The target was a TOBE domain-containing protein from Bradyrhizobium.

Target sequence: MAEFIGESNLICGRVTGGGRITMTGNRSIAVPAGAWDEGSELTLMVRPEKIRLAGAHDTVADGVNDLSGEVASVSFVGGMTRVTVKVENSLTITAKMMSERAESRVQPGAPVRLCWSPTDMVVLKE

Starting nanobody, numbered sequentially along the chain: QVQLVETGGGLVQPGGSLRLSCTASGFNDGWNFETWYRQAPGKQRELVAVIAWSSRFRNYTDSVRGRFTISRDNTKNMVYLQMNSLKPEDTAVYYCNVNQDDSWGQGTQVTVSS

Every structure and binding outcome described here was computed, not measured.

## Mutant 1: positions 57 and 59

Two swaps were made in the binder's CDR2: F to K at position 57 and N to Q at position 59. F57 had rested against target T43, L124 and K125, and N59 against target F4.

Computed binding was essentially unchanged, and the starting design remained the baseline. K57 formed a salt bridge with target E126, while Q59 hydrogen-bonded to target T43 and the L124 backbone. These gains may have been offset by the loss of aromatic packing and of the salt bridge between binder D101 and target K86.

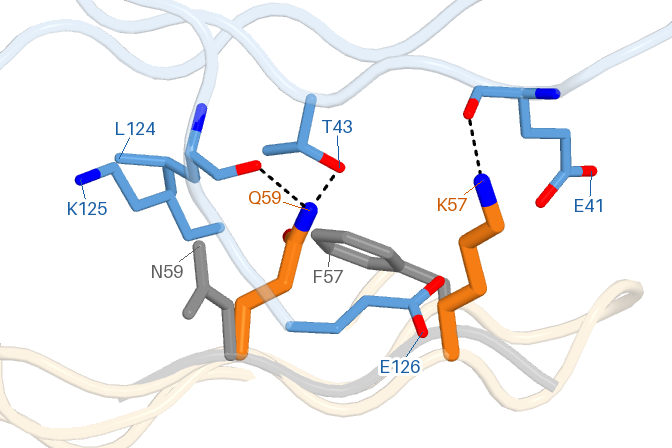
The swaps at 57 and 59 near target E41, T43 and L124 to E126, with old side chains gray, new ones orange and target residues blue. Here and below, any dashes link polar atoms that lie close in one sampled model; a bond that most other predictions lack is treated as absent in the text.

## Mutant 2: positions 54 and 100

This mutant combined S to R at position 54 in CDR2 with Q to N at position 100 in CDR3. S54 had hydrogen-bonded to target E41. Q100 had touched target N9 and hydrogen-bonded to the backbone of L10 and T92.

Computed binding went up, and the mutant became the baseline. N100 kept those hydrogen bonds and added packing against target L10 and T92, suggesting that the shorter amide fitted more closely. R54 only grazed target E41 despite their opposite charges. Elsewhere, binder F33 reached target L91. Neither swap could be credited alone.

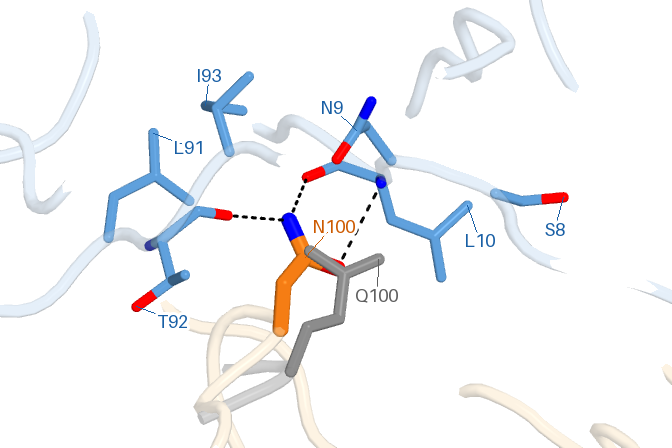
Q to N at position 100, beside target N9, L10 and T92.

## Mutant 3: positions 32 and 35

CDR1 received N to G at position 32 and T to E at position 35. N32 had made no consistent contact, and T35 had brushed target L10.

The pair was predicted to destabilize the complex greatly, leaving no reliable binding geometry. A charge beside the nonpolar target L10 could have been costly, and glycine may have loosened the loop.

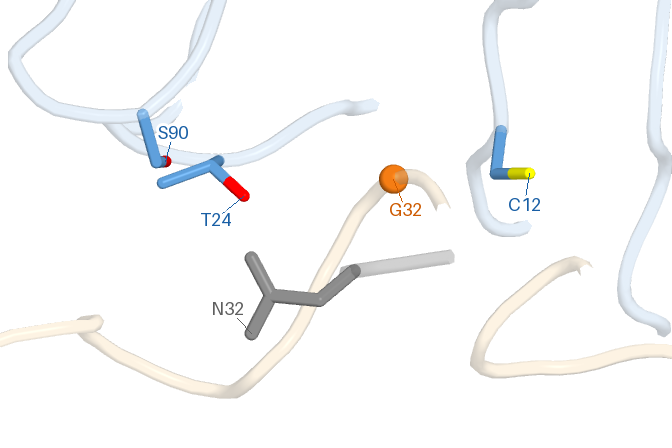
N to G at position 32, with target C12, T24 and S90.

## Mutant 4: positions 55 and 100

The swaps were S to N at position 55 in CDR2 and N to K at position 100. S55 had hydrogen-bonded to target E41, while N100 had bonded to the backbone of target L10 and T92.

Computed binding fell sharply, and the binder could not be placed with confidence. An amide both donates and accepts hydrogen bonds, whereas the longer lysine side chain only donates, so it plausibly suited the target backbone poorly. The swap at 55 may also have contributed.

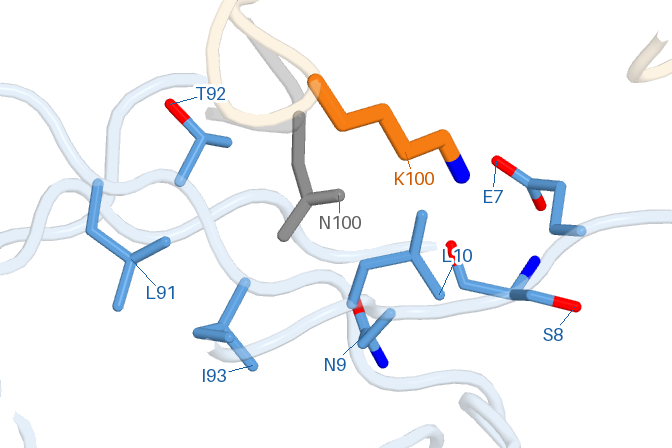
N to K at position 100, among target N9, L10, L91 and T92.

## Mutant 5: positions 33 and 100

F to W at position 33 in CDR1 accompanied N to L at position 100. F33 had packed against target L10, I11, C12 and L91, close to the backbone sites held by N100.

Computed binding went down. The binder adopted a different orientation, with W33 against target I5 and L10, and L100 only skimming target I5 and G6. The larger ring may not have fitted the original site, and leucine could not replace the amide's hydrogen bonds.

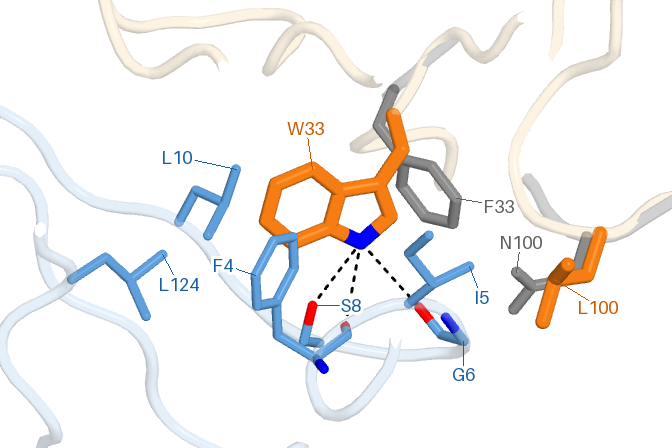
F to W at 33 and N to L at 100, with target I5, G6 and L10.

## Mutant 6: positions 59 and 100

Here the swaps were N to D at position 59 and N to S at position 100. In the baseline, N59 had touched target M1 and hydrogen-bonded to the K125 backbone, and N100 had linked target L10 and T92.

The model predicted a less stable complex and gave no trustworthy orientation. Serine was perhaps too short to span both backbone sites, while aspartate removed a hydrogen-bond donor near the target's acidic terminal E126.

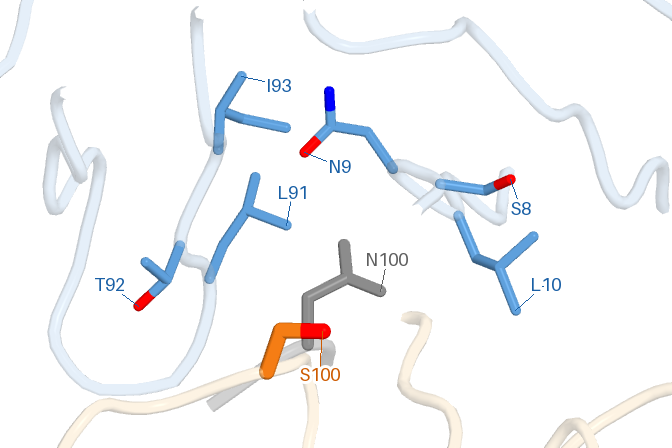
N to S at position 100, near target N9, L10 and T92.

## Mutant 7: positions 32 and 33

Adjacent CDR1 residues were swapped: N to F at position 32 and F to A at position 33. Only F33 had made steady contacts, covering target L10 to C12 and L91.

A large drop in computed binding followed, with no dependable placement. Alanine probably left that nonpolar patch uncovered, and a ring one position earlier apparently could not substitute.

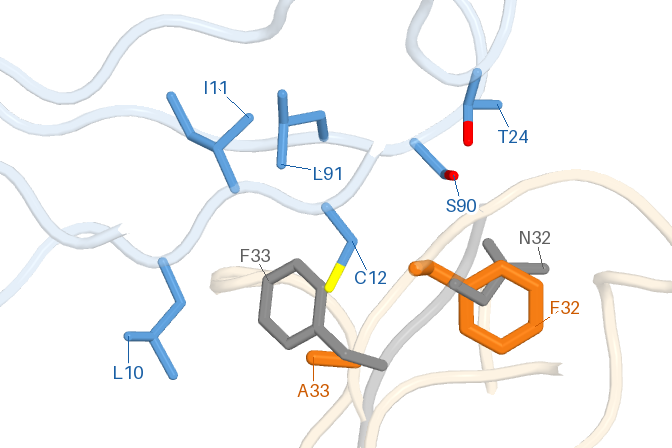
N to F at 32 and F to A at 33, with target L10, C12, T24 and L91.

## Mutant 8: positions 28 and 59

N to S at position 28 in CDR1 was paired with N to D at position 59. N28 had lightly touched target N89, and N59 had bonded to the target K125 backbone.

These swaps were predicted to destabilize the complex. The binder shifted, leaving S28 with only glancing contacts and D59 against target F4. Binder F33 also lost target L91. As in mutant 6, replacing the amide at 59 with an acid may have released the target's C-terminal end.

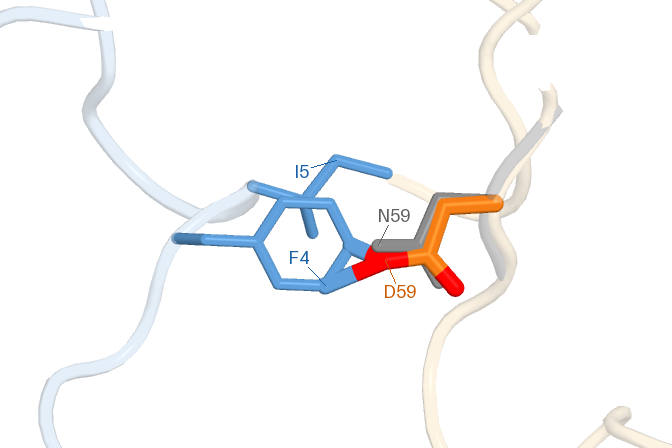
N to D at position 59, with target F4 and I5.

## Mutant 9: positions 35 and 101

This mutant carried T to D at position 35 and D to L at position 101 in CDR3. T35 had sat at the edge of target L10, and D101 had formed a salt bridge with target K86.

Computed binding went down steeply, and no credible arrangement emerged. Leucine could not keep the salt bridge, but the resemblance to mutant 3 suggested that an acid beside target L10 was a liability.

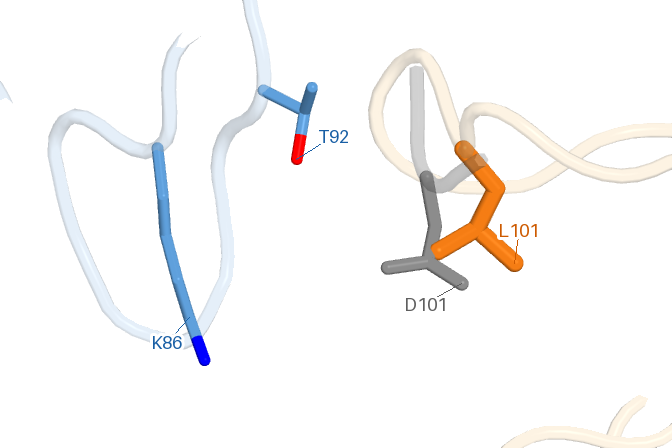
D to L at position 101, with target K86 and T92.

## Mutant 10: positions 57 and 58

CDR2 received F to G at position 57 and R to K at position 58. F57 had lain against target T43 and L124 to E126, while R58 had just reached E126.

Computed binding declined. The binder shifted, G57 made little contact, and K58 formed a backbone-to-backbone hydrogen bond with target K125. Binder F33 lost target L91, and binder S55 and N59 lost hydrogen bonds to target E41 and K125. The cost may have come from this rearrangement rather than from the missing ring itself.

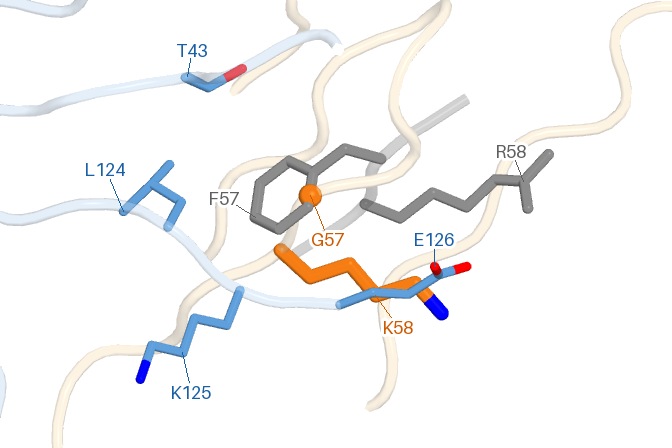
F to G at 57 and R to K at 58, near target T43 and L124 to E126.

## Mutant 11: positions 33 and 100

The swaps were F to E at position 33 and N to L at position 100. Both old residues had packed against target L10, with N100 also bonding to its backbone.

The predicted destabilization was severe, and the binder's position was uncertain. Mutant 5 had also carried L100, so its milder decline suggested that this nonpolar patch tolerated a charge at 33 less well than a larger ring.

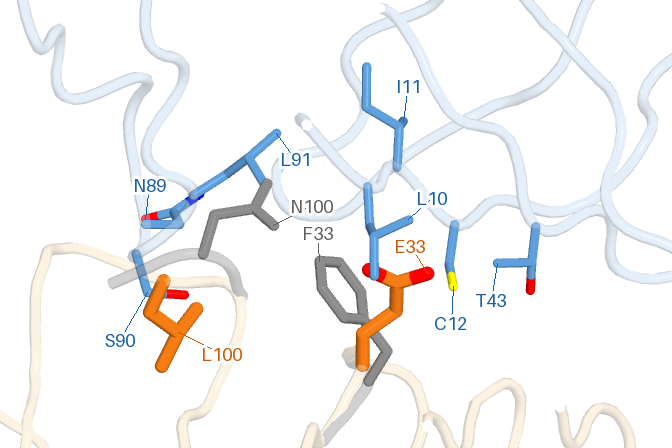
F to E at 33 and N to L at 100, with target L10, C12 and L91.

## Mutant 12: positions 52 and 101

A to Q at position 52 in CDR2 came with D to G at position 101. A52 had made only faint contact with target C12, E41 and T43, whereas D101 had paired with target K86.

The combination was predicted to stabilize the complex and became the baseline. Q52 packed against target C12 and hydrogen-bonded to T43 and the L42 backbone, plausibly bridging a gap that alanine had left. Binder framework residues R45 and L47 gained backbone hydrogen bonds to target G6 and F4. G101 made no lasting contact, so the salt bridge was dispensable here, though the two swaps' contributions could not be separated.

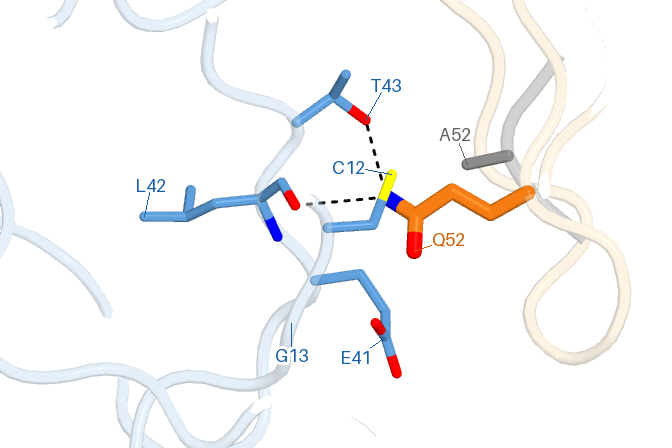
A to Q at position 52, beside target C12, E41, L42 and T43.

## Mutant 13: positions 33 and 35

This mutant had F to Y at position 33 and T to Y at position 35. F33 had covered target L10, C12 and L91, with T35 just touching L10.

Computed binding dropped far below the baseline, without a convincing bound structure. The added hydroxyl at 33, the much larger side chain at 35, or both may have crowded target L10.

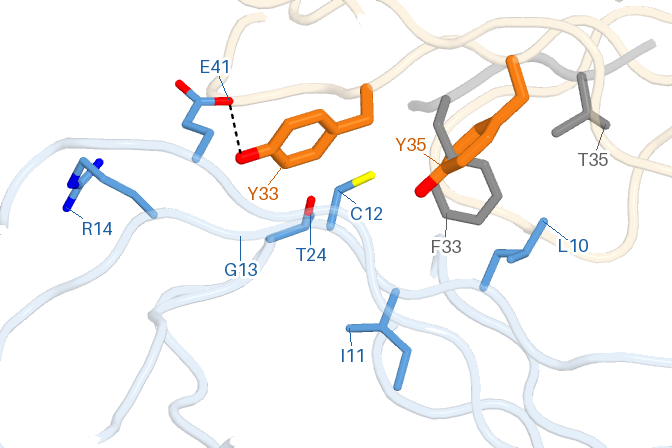
Tyrosine swaps at 33 and 35, with target L10, I11 and C12.

## Mutant 14: positions 27 and 100

F to V at position 27 in CDR1 was combined with N to P at position 100. F27 had rested on target S90. N100 had hydrogen-bonded to target L10 and T92, using its own backbone as well at T92.

The swaps were predicted to destabilize the complex strongly. The binder shifted, V27 made no regular contact, and P100 merely packed against target T92. Proline has neither a side-chain amide nor a backbone NH, which probably explained the lost hydrogen bonds.

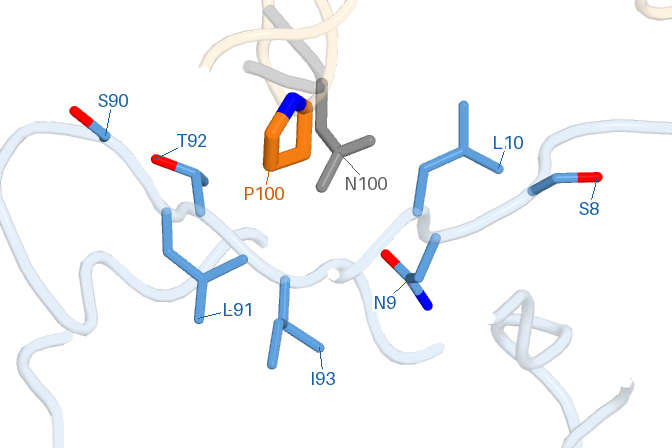
N to P at position 100, with target N9, L10 and T92.

## Mutant 15: positions 27 and 35

CDR1 received F to L at position 27 and T to V at position 35. F27 had contacted target S90, and T35 had grazed target L10.

Computed binding went down. V35 packed against target L10, but L27 lost the S90 contact, and binder N100 lost its backbone hydrogen bond to target T92. Taken with mutant 14, this hinted that the ring at 27 helped hold CDR3 against the target.

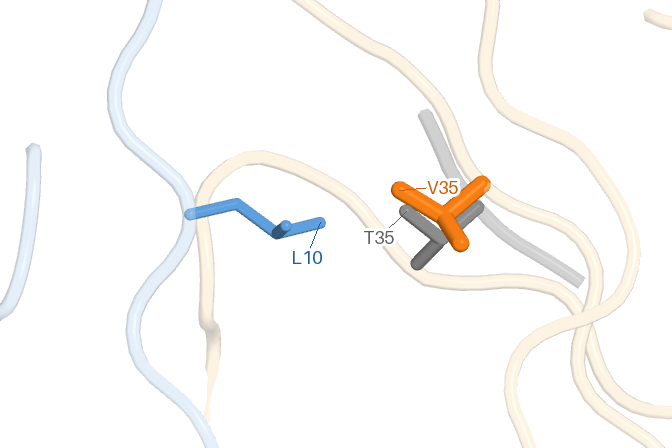
T to V at position 35, beside target L10.

## Mutant 16: positions 57 and 58

The swaps were F to G at position 57 and R to T at position 58. In the current baseline, F57 had packed against target E41 and E126, and R58 had brushed E126.

Computed binding rose, making this the new baseline. Neither new residue made substantial contact, but binder S55 gained a hydrogen bond to target E41, and binder Y60 paired its backbone with that of target K125. Smaller side chains may have let the neighboring residues settle closer. Mutant 10 had also carried G57, so its effect apparently depended on residue 58, on the swaps at 52 and 101, or on both.

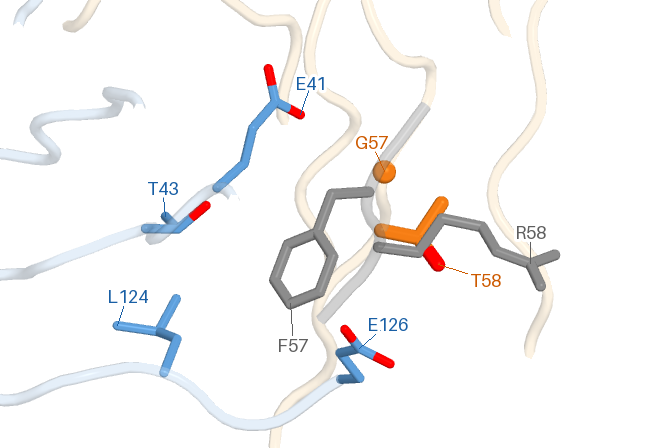
F to G at 57 and R to T at 58, near target E41, T43, L124 and E126.

## Mutant 17: positions 28 and 99

N to L at position 28 accompanied N to F at position 99 in CDR3. N28 had barely reached target S90. N99 had packed against target S90 and L91 and formed a backbone-to-backbone hydrogen bond with T92.

The complex was predicted to be far less stable. L28 made no persistent contact, and F99 only skimmed target S90 and T92. The bulky ring probably kept the two backbones apart.

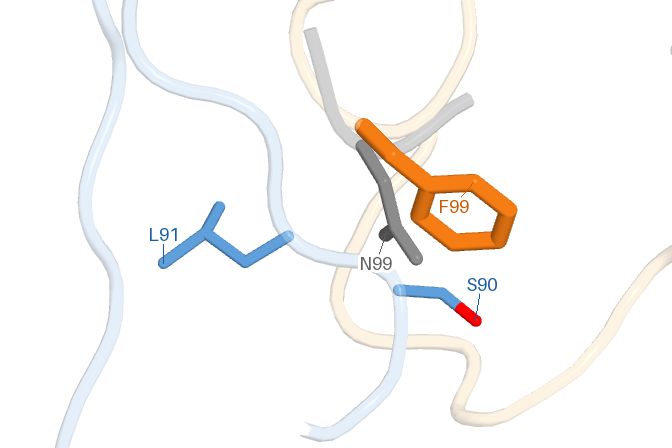
N to F at position 99, with target S90 and L91.

## What the target favored

Mutant 16 was the best design, carrying Q52, R54, G57, T58, N100 and G101. Its computed binding was far above that of the starting design, although the predicted interface was only moderately certain.

Final sequence: QVQLVETGGGLVQPGGSLRLSCTASGFNDGWNFETWYRQAPGKQRELVAVIQWRSRGTNYTDSVRGRFTISRDNTKNMVYLQMNSLKPEDTAVYYCNVNNGDSWGQGTQVTVSS

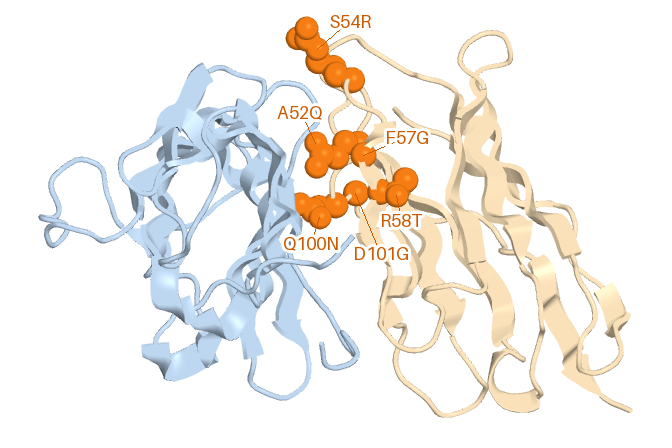
The final complex, with the target pale blue, the binder pale orange and the side chains that differ from the start as orange spheres.

The predictions favored nonpolar packing around target L10, supplied by binder F33, L47 and V50, with phenylalanine at 33 also covering target C12 and L91. Around this patch they favored neutral amides: N99 and N100 along target S90 to T92 and L10, Q52 at target T43, and N59 at target T43, L124 and K125. Binder S55 bonded to target E41, D102 paired with target R82, and framework backbone groups held target F4, G6 and K125. Small residues at 57 and 58 suited the final setting.

The predictions argued against acids or bulk at 35, an acid at 59, a large ring at 99, and replacing F27, F33 or N100. Because every mutant carried two swaps, these preferences remained inferences, best supported where different pairings gave the same result.